A nanobody against a LexA DNA-binding domain from Chloroflexota

The target was a LexA repressor DNA-binding domain-containing protein from Chloroflexota, possibly just one domain of it, and the binder was a 118-residue nanobody. All structures and effects on binding here came from computation, not measurement.

Target sequence: MTTSMPRRMQPITRKVYIFVRDYIHDNRRSPTLREIGNACYISHTSVIRHLDKLEGMGWLEREPNMPRSMRLGDLAPDAD

Starting design: QVQLVESGGGLVQPGGSLRLSCAASGFTFTDYLMNWYRQVPGQGLEWVTSISRGGKTGYADSVKGRFTVSRDNPKSTVSLQMNSLKPEDTGVYYCMALDTRNPEIEHWGQGTQVTVSS

Folding the sequences together gives this model.
Amino acid sequence: MTTSMPRRMQPITRKVYIFVRDYIHDNRRSPTLREIGNACYISHTSVIRHLDKLEGMGWLEREPNMPRSMRLGDLAPDAD
Amino acid sequence: QVQLVESGGGLVQPGGSLRLSCAASGFTFTDYLMNWYRQVPGQGLEWVTSISRGGKTGYADSVKGRFTVSRDNPKSTVSLQMNSLKPEDTGVYYCMALDTRNPEIEHWGQGTQVTVSS
């Protein structure tokens, strides 16, 4: 029997989303890239890659080159 | 118990149209973000479109202007109208429901094949 790749959202992408969501809820401001990397145990480059994916799907929004500018996007699971 | 059943796939010529449907059961449909994903053989799973509980929609750049997602909450269905189909759209299309209260919970359908070929 051949095992196919699992159909699911990449687990680390989901972990990044959940951290950002909870951080905004708890602190009333977005986290920095450093805070995300530390909390999720991933490199700076990896944080950027996952944030780009989340932005593309409409789960997060942010302003380029503005620290702490992340907010939940219109298509985030919790948006409505 | 929980079930998502996709239908409406098939073989179509380039430039043609298809309408996919996803029938949901076993959960409170109005609590879920509904999604379409596709998988091209030899490539990863690609997000195509989403529709929120409140009806807000988003689309991958590759399908904007050609695809339209909609949901019918009383009937617990989500639909994907696909127009101006291209060979690049060929793949297995999956419906996915994401619980807005517990976003770790994902429900996936079995998929429906769409083939765009002359």

Residues are numbered sequentially along each chain, without an antibody numbering scheme. In the starting model, binder L33 in CDR1 and L98 in CDR3 lay against target W59 and P77, with binder T100 and P103 also meeting P77. Further along CDR3, E104 touched target I18 and E106 formed a salt bridge with target R14. In CDR2, K56 paired with target D74. The framework took part too: W47 rested on target G56 and M57, Y94 on R7, and W108 on R7 and R8, with a hydrogen bond to the R7 backbone. Each variant was made from, and compared with, the best design so far.

1. The S50Q swap in CDR2 was predicted to reduce binding sharply. Binder S50 had only grazed target L75, and with glutamine the complex could not be modelled confidently. So light a contact explains little, though the longer side chain may have lacked room. S50 stayed.

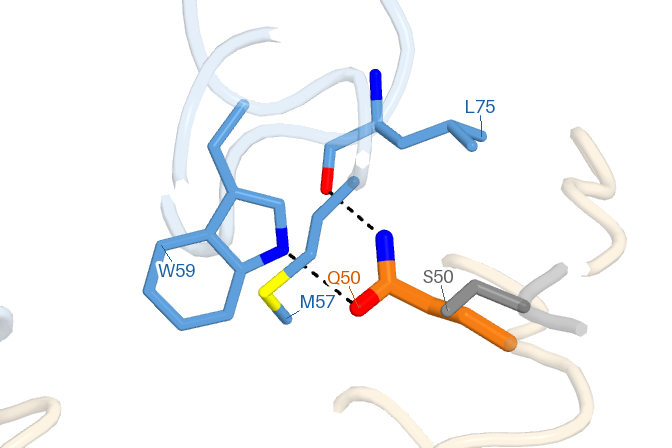
S50Q near target M57, W59 and L75, with the old side chain gray, the new one orange and target residues blue. Throughout, dashed lines are the polar contacts of just the one model drawn; only those that persist from model to model count as bonds in the text.

2. G54S, also in CDR2, rendered the binder stickier toward the target in the prediction. Glycine had made no steady contact, whereas serine hydrogen-bonded to target D80 through both its backbone and its side chain. A small hydroxyl is a natural partner for an acidic residue, which probably helped. This variant became the best design so far.

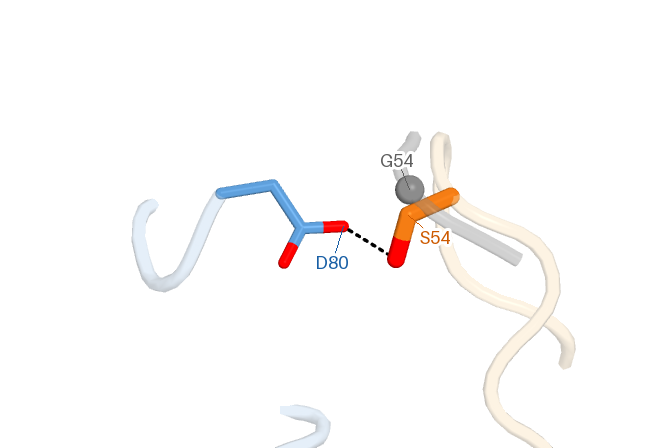
G54S with target D80.

3. E104G in CDR3 left the nanobody a much weaker predicted binder. In the best design so far, the glutamate lay against target R14; with glycine, no reliable pose emerged. Removing the side chain altogether may have made the loop too flexible. The swap was dropped.

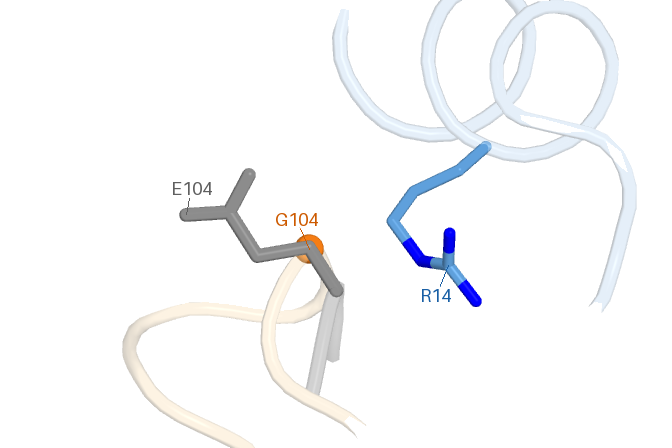
E104G with target R14.

4. S54H was computed to underperform the best design so far by a wide margin. The serine had held target D80 with hydrogen bonds, and the histidine variant had no trustworthy placement. Histidine can also donate hydrogen bonds, but its ring was perhaps too bulky for this spot. Serine was retained.

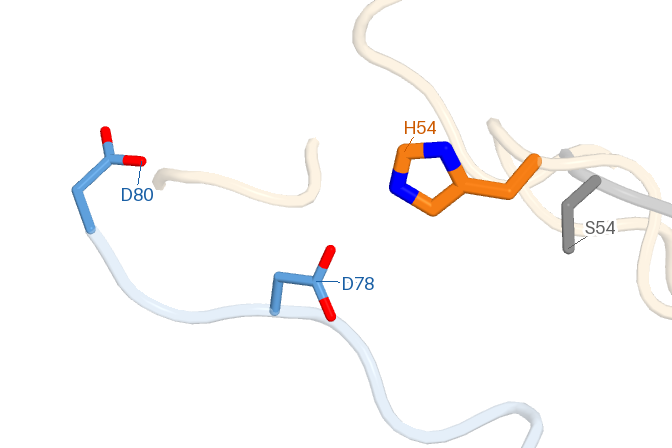
S54H near target D78 and D80.

5. For L98N in CDR3, the prediction was a large loss of binding. Leucine had nestled against target W59 and P77, while asparagine left the pose uncertain. These two rings offer a largely nonpolar surface, likely a poor match for an amide that needs hydrogen-bond partners. L98 was kept.

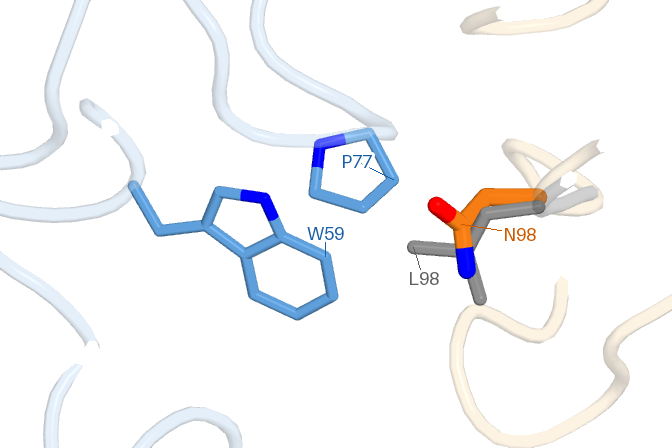
L98N with target W59 and P77.

6. T100R in CDR3 made the modelled binder less sticky. Threonine had rested on target P77; arginine lay against D78 instead, without forming a salt bridge. Binder L45 gained contact with target R8, but binder S52 and R53 lost contacts with D80, and Y94 lost R7. Those losses may have outweighed the gains, so placing a positive charge beside an acid was not enough. T100 remained.

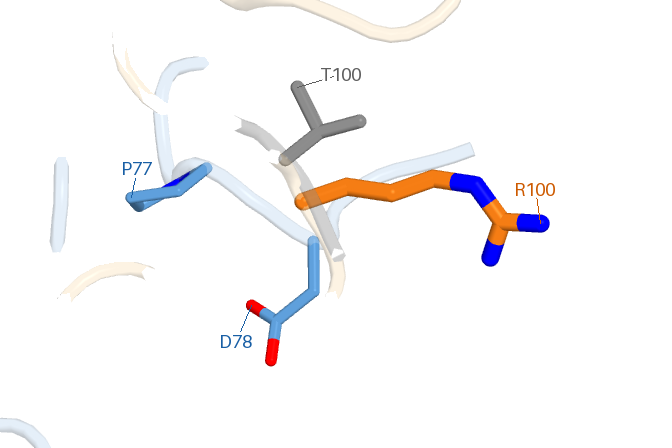
T100R with target P77 and D78.

7. R53Y in CDR2 gave a far weaker binder by prediction. The arginine had leaned on target D80 and shared hydrogen bonds with it involving the backbone of each residue. The tyrosine variant could not be placed with confidence. A stiff, neutral ring presumably suited this acidic chain end less than a flexible, positive side chain. It was not carried forward.

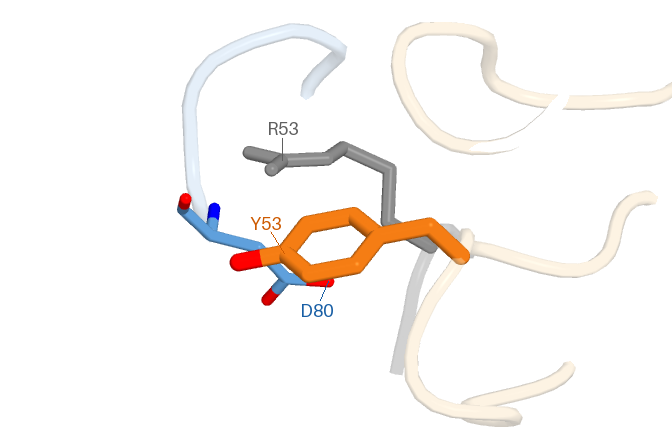
R53Y laid onto the earlier design's pose, with target D80.

8. E104S roughly matched the best design so far in predicted binding. Glutamate had pressed against target R14, whereas serine only brushed R14 and I18. The negative charge therefore seemed dispensable, and the trouble with glycine more likely reflected loop flexibility than a lost charge. E104 stayed in place.

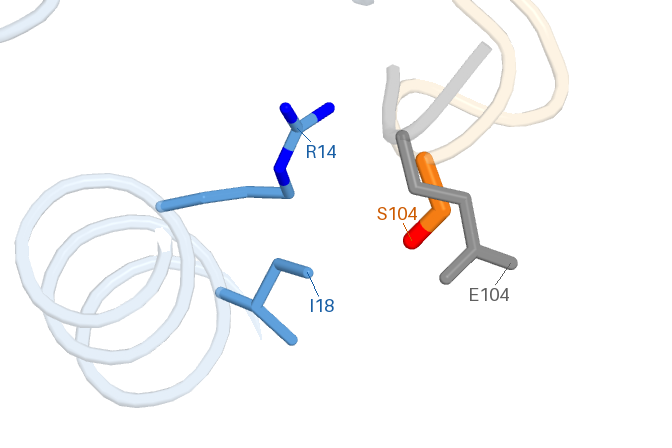
E104S with target R14 and I18.

9. S52A in CDR2 was expected to cut binding severely. The serine had hydrogen-bonded to target D80, and no convincing pose was found with alanine. Since the swap removes only a hydroxyl, that group probably mattered, either by reaching D80 or by supporting the loop. S52 was retained.

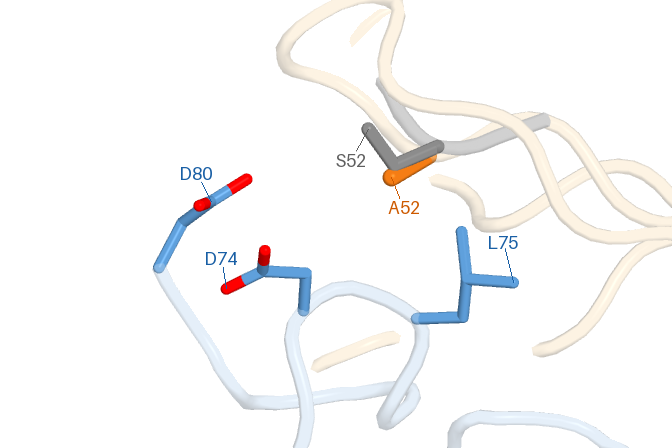
S52A near target D74, L75 and D80.

10. With E106I in CDR3, the binder was modelled as much less sticky. Glutamate had touched target R8, hydrogen-bonded to the M9 backbone and formed a salt bridge with R14. The isoleucine variant had no dependable pose. A hydrocarbon side chain can supply neither polar interaction, a likely cost in this arginine-rich region. The swap was set aside.

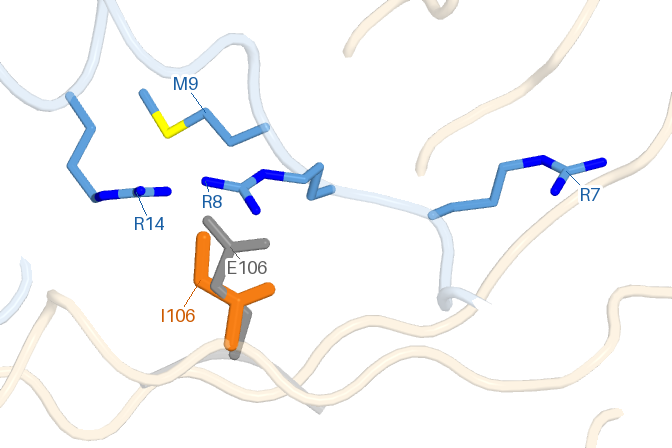
E106I laid onto the earlier design's pose, with target R7, R8, M9 and R14.

11. E104W left the nanobody a stronger predicted binder. Where glutamate had met only target R14, tryptophan packed against R14, Y17, I18 and W59. Its broad ring plausibly covered aromatic and aliphatic surface that glutamate and serine had left unused. Elsewhere, binder R53 gained a salt bridge with target D80 and a hydrogen bond to the A79 backbone, binder L33 moved from target W59 and P77 to L75, and S52 lost its bond to D80. G54S/E104W became the best design so far.

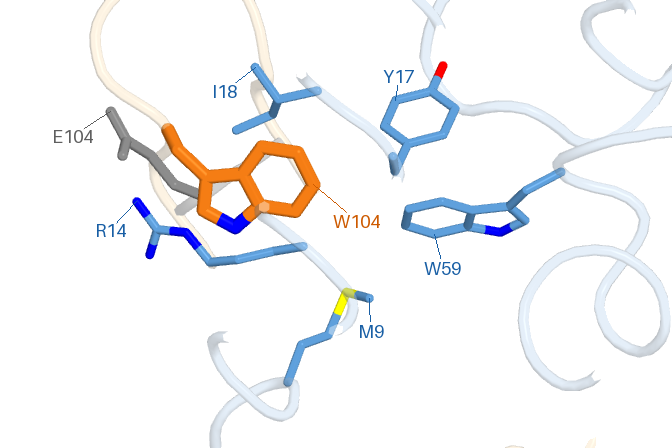
E104W with target M9, R14, Y17, I18 and W59.

12. G58V in CDR2 fell far short of the best design so far in the computation. Binder G58 had been in faint contact with target L75, and with valine the binding arrangement was unresolved. A branched side chain may have crowded the interface or strained the backbone. Glycine stayed.

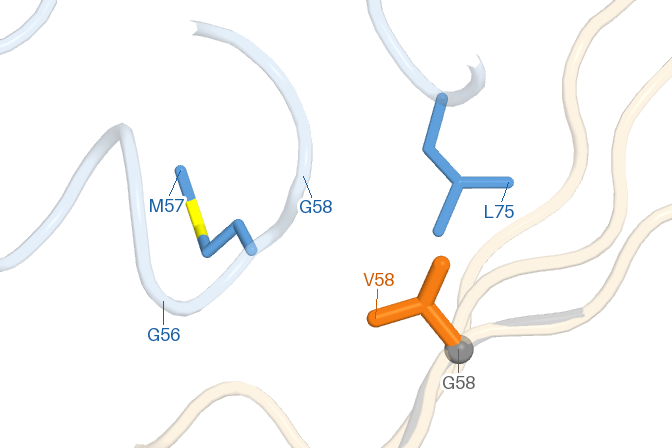
Binder G58V laid onto the earlier design's pose, with target G56, M57, G58 and L75.

13. T57V in CDR2 was predicted to do essentially nothing to binding. Threonine and valine both just skimmed target L75. They have nearly the same shape, so the result suggested that the threonine hydroxyl contributed little. The swap was not adopted.

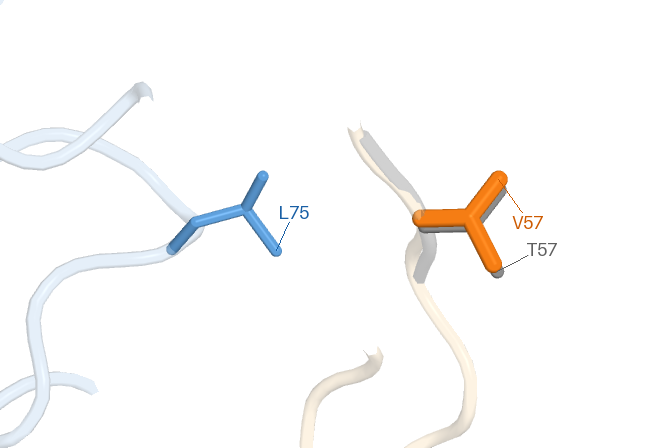
T57V with target L75.

14. S54Y rendered the binder less sticky in the model. In the design carrying W104, binder S54 had no steady target contact. Tyrosine lay against target D80, and binder L33 regained P77, but binder R53 lost its packing on D80 and E106 its packing on M9. The ring may have displaced its neighbour, consistent with the poor showing of bulky histidine here. S54 was kept.

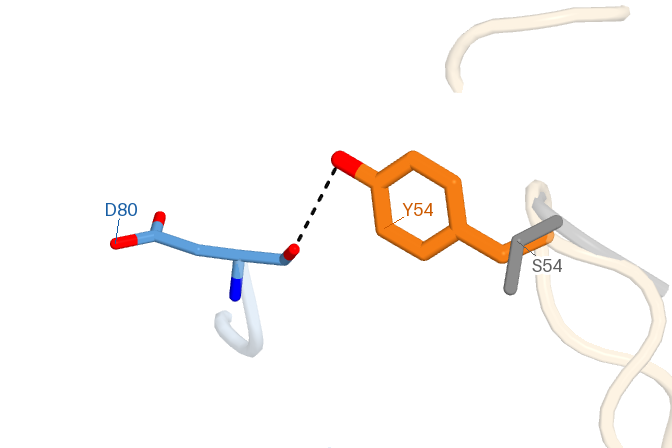
S54Y with target D80.

15. S54T left the nanobody about as good a binder, by prediction. Neither serine nor threonine held a steady contact with the target in this comparison. The position seemed to tolerate a small hydroxyl-bearing residue more readily than a ring. Serine remained.

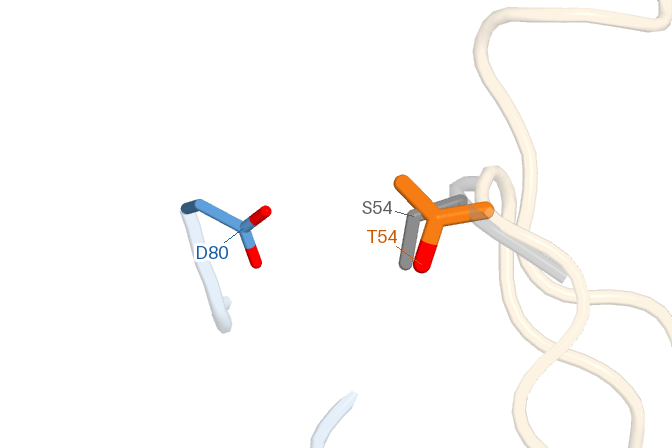
S54T near target D80.

16. G58S was computed to perform far below the best design so far. Glycine had barely reached target L75, and the serine variant yielded no credible pose. With both valine and serine faring badly, the likely problem was having any side chain here, for lack of space or because the backbone needed glycine. Binder G58 was retained.

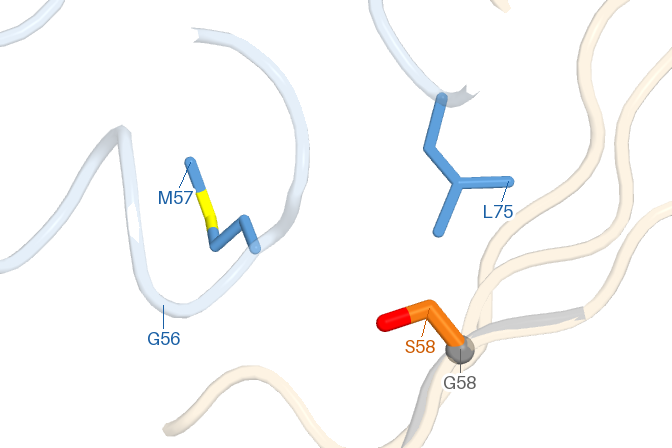
Binder G58S laid onto the earlier design's pose, with target G56, M57 and L75.

17. T57I was predicted to enhance binding. Isoleucine, like threonine and valine, only grazed target L75, so its own contact did not explain the gain. Binder L33 returned from target L75 to W59 and P77, and S52 recovered its hydrogen bond to D80, while R53 lost its bond to the A79 backbone. The larger side chain may have subtly reseated the binder in a way valine did not. This swap was carried forward.

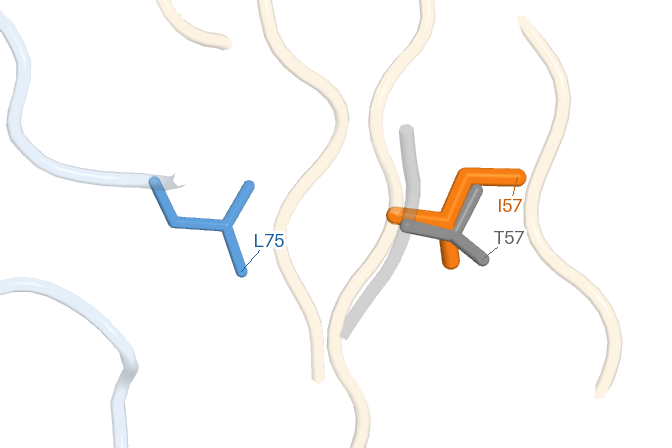
T57I with target L75.

The best design overall was G54S/T57I/E104W. It was predicted to bind far better than the starting design, although its modelled interface was only moderately confident.

Final design: QVQLVESGGGLVQPGGSLRLSCAASGFTFTDYLMNWYRQVPGQGLEWVTSISRSGKIGYADSVKGRFTVSRDNPKSTVSLQMNSLKPEDTGVYYCMALDTRNPWIEHWGQGTQVTVSS

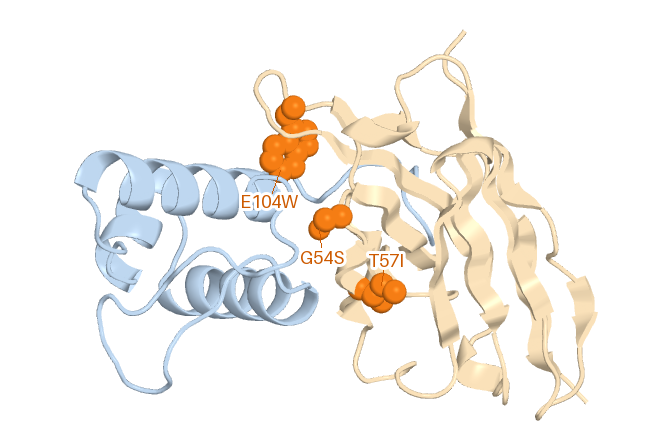
The whole final complex, with the target pale blue, the binder pale orange and the side chains changed by G54S/T57I/E104W as orange spheres.

For this target, the predictions favored nonpolar packing supported by polar contacts near both ends of its chain. That meant a large aromatic at binder position 104, covering target R14, Y17, I18 and W59, and leucine at 98, joining binder L33 against target W59 and P77. At target D80, they favored the binder's S52, R53 and S54, all hydrogen-bonded to it in the final model, with R53 adding a salt bridge. Near the target's other end, they favored glutamate at binder 106, which finally contacted R8 and the M9 backbone, though no longer R14. Threonine suited binder 100, where it met target R21, P77 and D78, and isoleucine suited 57, apparently indirectly. Binder W47, K56, Y94, M96, W108 and G109 also lined the final interface but were never varied.

The predictions disfavored rings at binder 53 and 54, a polar amide at 98, arginine at 100, glycine at 104, and loss of the polar group at 52 or 106. They also favored keeping serine at binder 50 and glycine at 58, where the larger residues tried fared very poorly even though the originals scarcely touched the target.